Target, a bleomycin resistance protein from Pseudomonadota: MPNFIQITPFIHVPDLAAALEFFGDLLGFTVPYRQPGYAYIEREGCGIRLMQSDGDQGAPPGNRRFAYYIDVRDVDALYRDLKPRLDRLPQDDVFGPVDQPYGQRELLILAPDGNLLAFGQMIRSETDQASK

Starting nanobody: QVKLQQSGGGLVQPGGSLRLSCAASESIIILVYAGWYRQAPGNQRELVATILGGSRIKYADSVKGRFTISRDNAKNTVYLQMNNLEPGDTAVYYCNLEIYQRGAPIQEYWGQGTQVTVSS

This is the structural model for those sequences.
Amino acid sequence: MPNFIQITPFIHVPDLAAALEFFGDLLGFTVPYRQPGYAYIEREGCGIRLMQSDGDQGAPPGNRRFAYYIDVRDVDALYRDLKPRLDRLPQDDVFGPVDQPYGQRELLILAPDGNLLAFGQMIRSETDQASK
Amino acid sequence: QVKLQQSGGGLVQPGGSLRLSCAASESIIILVYAGWYRQAPGNQRELVATILGGSRIKYADSVKGRFTISRDNAKNTVYLQMNNLEPGDTAVYYCNLEIYQRGAPIQEYWGQGTQVTVSS
Repeated sequence: MPNFIQITPFIHVPDLAAALEFFGDLLGFTVPYRQPGYAYIEREGCGIRLMQSDGDQGAPPGNRRFAYYIDVRDVDALYRDLKPRLDRLPQDDVFGPVDQPYGQRELLILAPDGNLLAFGQMIRSETDQASK
Repeated sequence: QVKLQQSGGGLVQPGGSLRLSCAASESIIILVYAGWYRQAPGNQRELVATILGGSRIKYADSVKGRFTISRDNAKNTVYLQMNNLEPGDTAVYYCNLEIYQRGAPIQEYWGQGTQVTVSS
């Protein structure tokens, strides 16, 4: 019986209320816990910890150098579900879904606060499909 | 590897205009951040203008209303339009981009610098 359950990343955001609107309204996360400067959000058993920073004084670099990678079973179904809300984002801040040469089909979404989210689905090989 | 090539600087009289360009050598999948900085001799480098993602733009107070940052993702290029130039705008201007590339983490790149000189 494995003892590890999951990893829940911290994401630094300059405005927690705006981030909760983005993750909640646009991406469909729920907010099981919230306090000043911090929230735990969750969708489909996958959690994220939002931590408010002093972003009004100029966003520090750092968070923009990370992508937060979320493994999904069906990135195309996710995209179809999100599409009407994704159209509210600048076109250049949404990329994919597209097959990548390293074996993932990916949807990338740049949050308005500069946090990059990647949703990836493993591409099954033709050998795996044929062996069935 | 990505390289940034700057262009568009030079000598101009007060009240004139210049447009600086900062072109990436490879296609940009996501431009996370673009910034223009400037440095006059003997001074620290200072922020002039930024764009975060597709829409969040900020300017230094000293250039607000005169300078405009923009981007053209089809050309992998970021611009700084500088109008009503003043002698105090004389500096070397640097572009700074943070870019997501296919199969690589987000990385920071700096242009080589472009001299802008405003003199009578």

The site on the target combines a largely hydrophobic strand surface (Tyr69, Leu108, Leu110, Leu116, Ala118, with polar Gln100 and Glu106) and nearby loop residues, including Arg64 to Ala67, Phe95 and Tyr102. Asp92 and Asp93 add negative charge from a helix. Every structure here, and every gain, loss or tie, is computed rather than measured. Numbering runs sequentially along each chain, and the starting nanobody has no reliably modelled pose.

The first trial, Y100D in CDR3, is expected to hurt. It trades a large aromatic ring for a short acid, but neither version settles on the target, so there are no contacts to explain the drop.

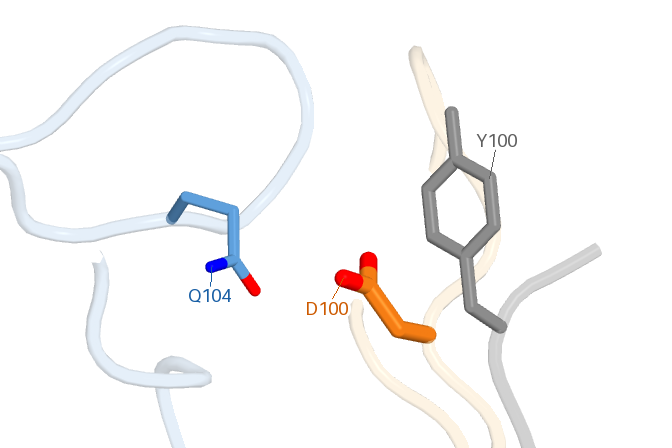
Y100D near target Gln104, with the old binder laid onto the new pose, the old side chain gray, the new one orange and target residues blue. Throughout, dashed lines are the polar contacts of just the one model drawn; the description keeps to bonds found in a majority of the models.

With G54W in CDR2, predicted binding is weaker. Tryptophan adds bulk and restricts a flexible backbone position, though with the pose still uncertain, the cause is unclear.

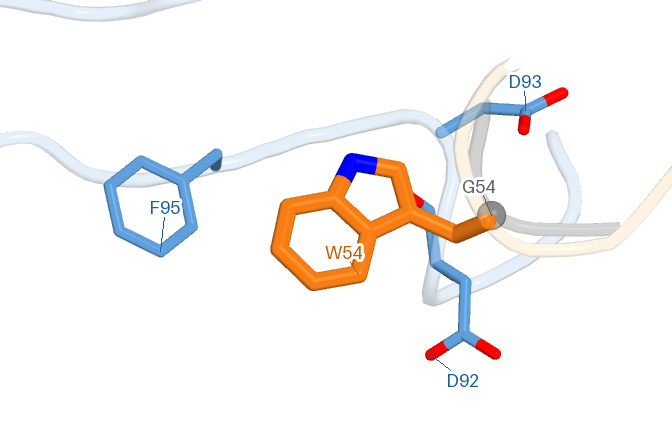
G54W beside target Asp92, Asp93 and Phe95, with the old binder laid onto the new pose.

Y33V in CDR1 leaves predicted binding about the same. Shrinking this ring yields no dependable pose either, and the starting sequence stays.

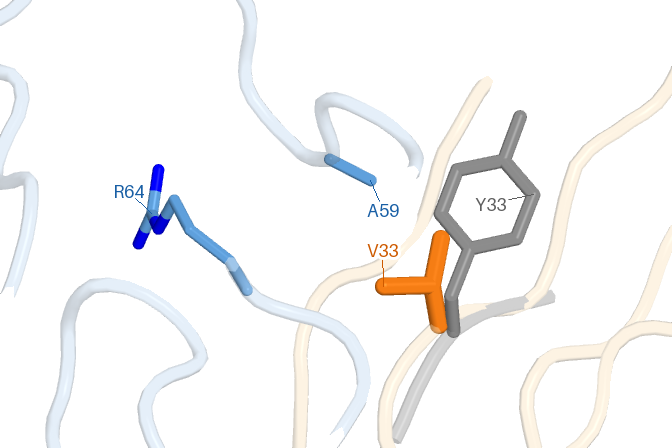
Y33V with target Ala59 and Arg64.

I30F, also in CDR1, is expected to help. The nanobody now takes up a defined position, with Phe30 against the target's Asp93, Phe95, Leu108, Leu110 and Leu116. A broad, flat ring probably covers this greasy patch better than branched isoleucine can. This becomes the best design so far.

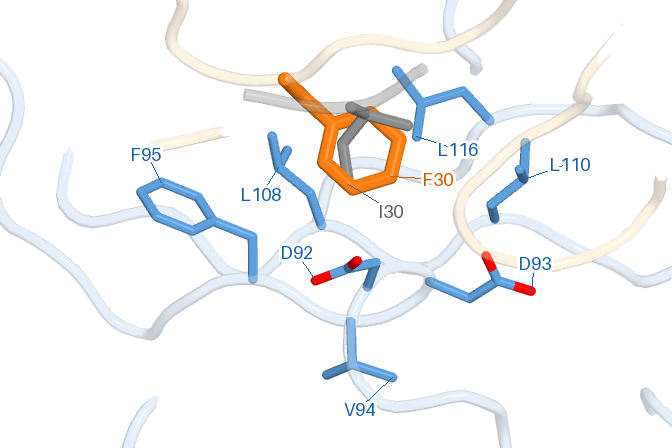
I30F among target Asp93, Phe95, Leu108, Leu110 and Leu116.

Next door, I29M makes little difference to predicted binding. Ile29 rests against the target's Phe95, Gln100 and Tyr102, and methionine keeps the first two. The binder's Tyr100 also stops packing against target Glu106. These contacts seem to have some slack, and Ile29 stays.

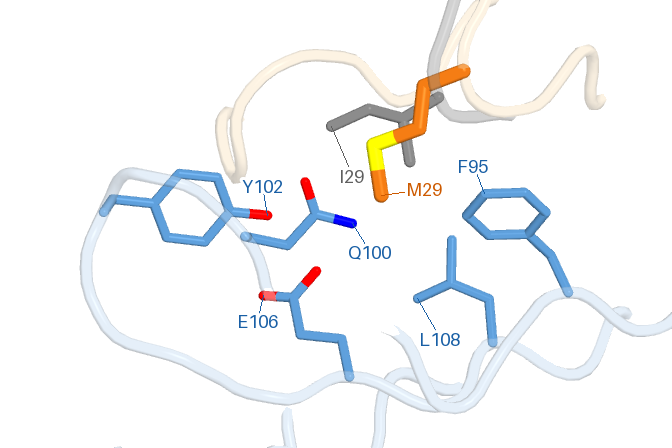
I29M with target Phe95, Gln100 and Tyr102.

F30G is expected to be a much weaker binder. Glycine has no side chain to lay across the target's Phe95 and leucines, and the defined pose disappears, which suggests that the ring is an anchor.

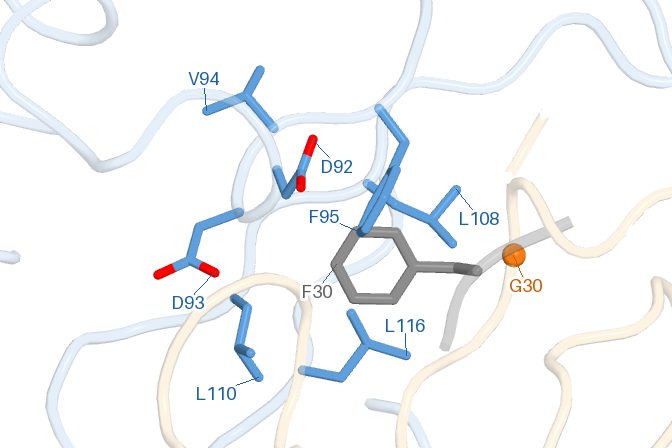
F30G with target Asp93, Phe95, Leu108, Leu110 and Leu116.

For I29H, predicted binding is essentially unchanged. Histidine keeps the packing on target Phe95 and Gln100 and hydrogen-bonds to the latter, but loses target Tyr102. Elsewhere, binder Arg71 meets target Asp92, while binder Leu52 and Tyr100 lose their packing on target Leu110 and Glu106, respectively. The gains and losses may cancel, and the swap is not kept.

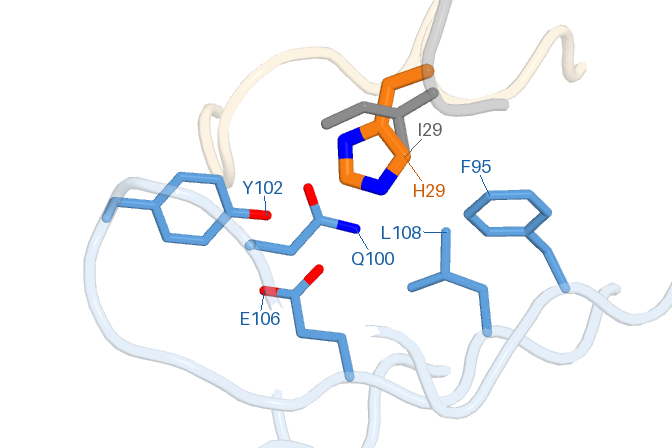
I29H with target Phe95, Gln100 and Tyr102.

Y100I is expected to hurt badly. In the best design so far, the binder's Tyr100 lies against the target's Ala67, Glu106, Leu108 and Leu116, and hydrogen-bonds to Glu106. Isoleucine is hydrophobic but has neither the reach nor a polar tip, and the model can no longer place the nanobody reliably.

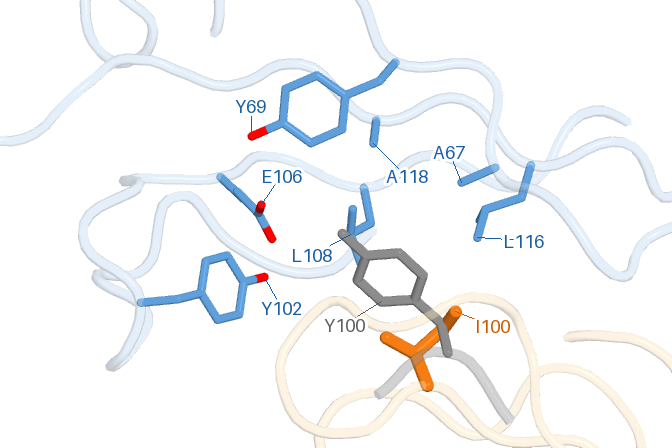
Y100I with target Ala67, Glu106, Leu108 and Leu116.

Predicted binding is far weaker with F30N. A small polar amide is a poor match for the target's Phe95 and leucines, and the pose is lost. Taken with isoleucine and glycine, this suggests that the position needs both size and a nonpolar face.

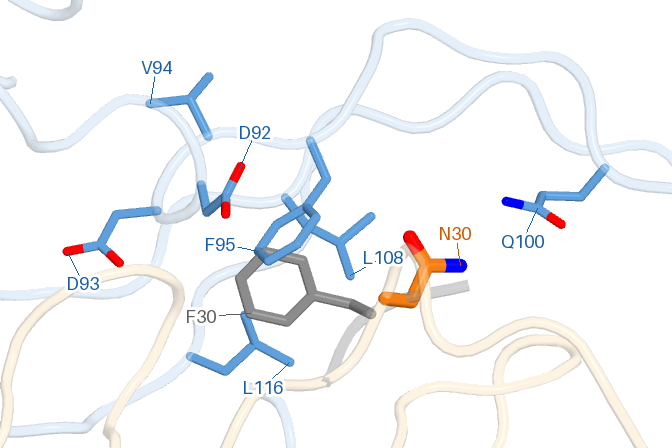
F30N with target Asp93, Phe95, Leu108 and Leu116.

Y100V is expected to be a far weaker binder. Valine is shorter even than isoleucine and cannot hydrogen-bond to target Glu106 through its side chain. Again no settled pose remains, so Tyr100 stays in the binder.

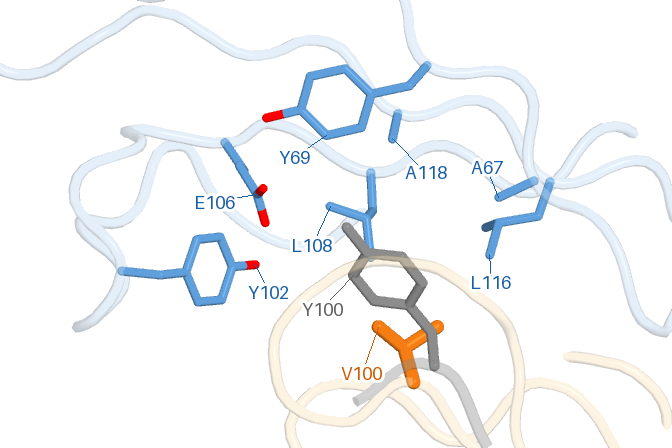
Y100V with target Ala67, Glu106, Leu108 and Leu116.

R56K in CDR2 is expected to be roughly neutral. Arg56 forms a salt bridge with target Asp93, packs against Pro112 and hydrogen-bonds to the backbone of Ala111 and Pro112. Lysine retains only the bond to Pro112. Losing the rest costs little, perhaps because exposed polar contacts compete with water. Arg56 is retained.

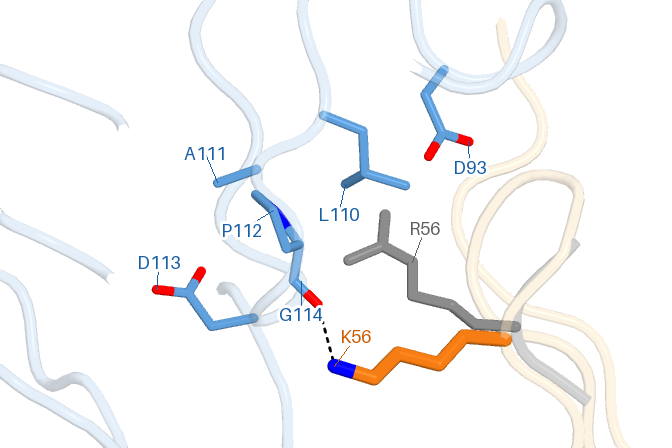
R56K with target Asp93, Ala111 and Pro112.

L52M, in the same loop, barely moves predicted binding. Leucine touches the target's Leu110 and Gly114, whereas methionine touches only Gly114, and binder Glu108 picks up a contact with target Arg65. Either hydrophobic side chain appears acceptable, and the swap is left behind.

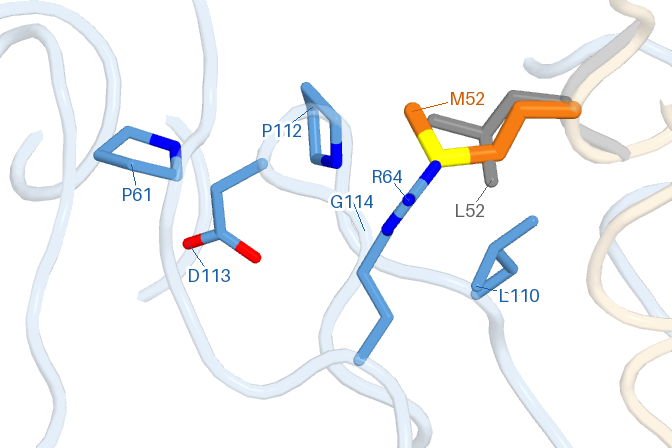
L52M with target Leu110 and Gly114.

With K58D in CDR2, predicted binding is stronger. Neither residue makes a lasting contact with the target, and the salt bridge from binder Glu98 to target Arg64 actually disappears, so the contacts don't explain the gain. The charge reversal might act at a distance or through the loop's shape. The best design so far is now I30F/K58D.

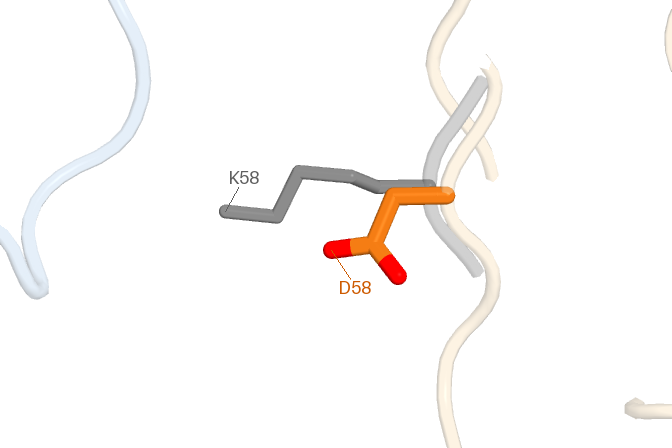
K58D, with no target residue close enough to be drawn.

Y100F is expected to hurt severely. Phenylalanine keeps the ring that lies on the target's Ala67, Leu108 and Leu116 and removes only the hydroxyl, yet the pose falls apart. That points to the hydrogen bond with target Glu106 as essential, and would also account for the isoleucine and valine results.

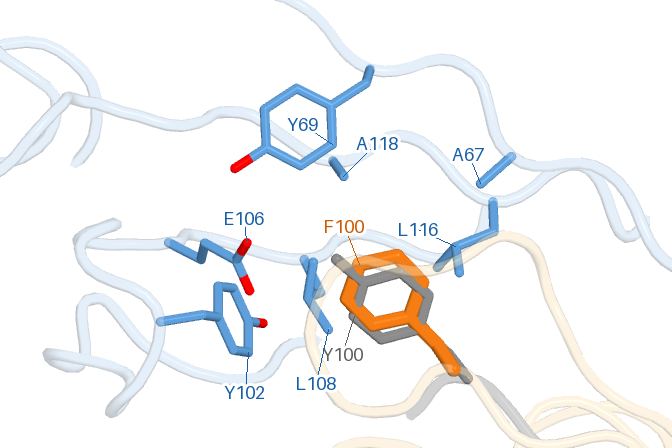
Y100F with target Ala67, Glu106, Leu108 and Leu116.

P105R in CDR3 is expected to be a much stronger binder. Pro105 has no consistent target contact, and arginine only grazes the target's Arg65 and Phe66. The larger changes lie elsewhere: binder Glu98 packs against target Arg64 and regains its salt bridge, and binder Tyr100 reaches target Ala118. Meanwhile, binder Leu52 leaves target Gly114, binder Ile106 leaves target Ala67, and binder Gly103 loses its backbone hydrogen bond to target Tyr102. Removing a rigid proline may let CDR3 seat itself better, though this one swap cannot separate that from an effect of the arginine. It is carried forward.

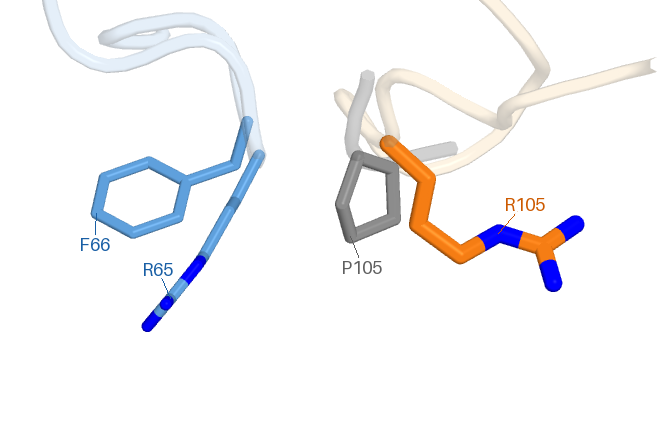
P105R with target Arg65 and Phe66.

The best design overall is I30F/K58D/P105R, with a confidently modelled interface and far stronger predicted binding than the start: QVKLQQSGGGLVQPGGSLRLSCAASESIIFLVYAGWYRQAPGNQRELVATILGGSRIDYADSVKGRFTISRDNAKNTVYLQMNNLEPGDTAVYYCNLEIYQRGARIQEYWGQGTQVTVSS

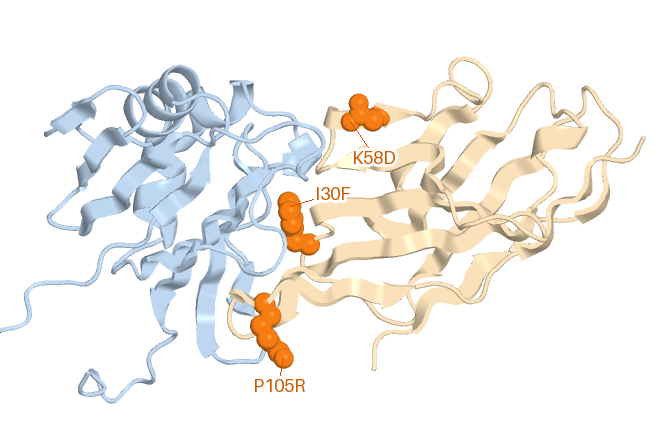
The whole final complex, with the target pale blue, the binder pale orange and the side chains that differ from the start as orange spheres.

For this target, the predictions favor a pair of aromatic anchors on the binder. Position 30 wants a large nonpolar ring, here phenylalanine, over the target's Phe95, Leu108, Leu110 and Leu116. Position 100 wants tyrosine, with its ring on the adjoining hydrophobic surface and its hydroxyl available to target Glu106.

Around these anchors, the final model has binder Glu98 paired with target Arg64, and the backbones of binder Ala104 and Ile106 hydrogen-bonded to those of target Ala67 and Arg65, although no trial swaps these residues. The predictions also prefer arginine to proline at binder position 105, and aspartate to lysine at 58, apparently for indirect reasons. Positions 29, 52 and 56 tolerate the swaps tried.

What they advise against is a small or polar residue at 30, dropping either the whole tyrosine or just its hydroxyl at 100 and, on thinner evidence, tryptophan at 54, where the final model has glycine's backbone bonded to target Asp93.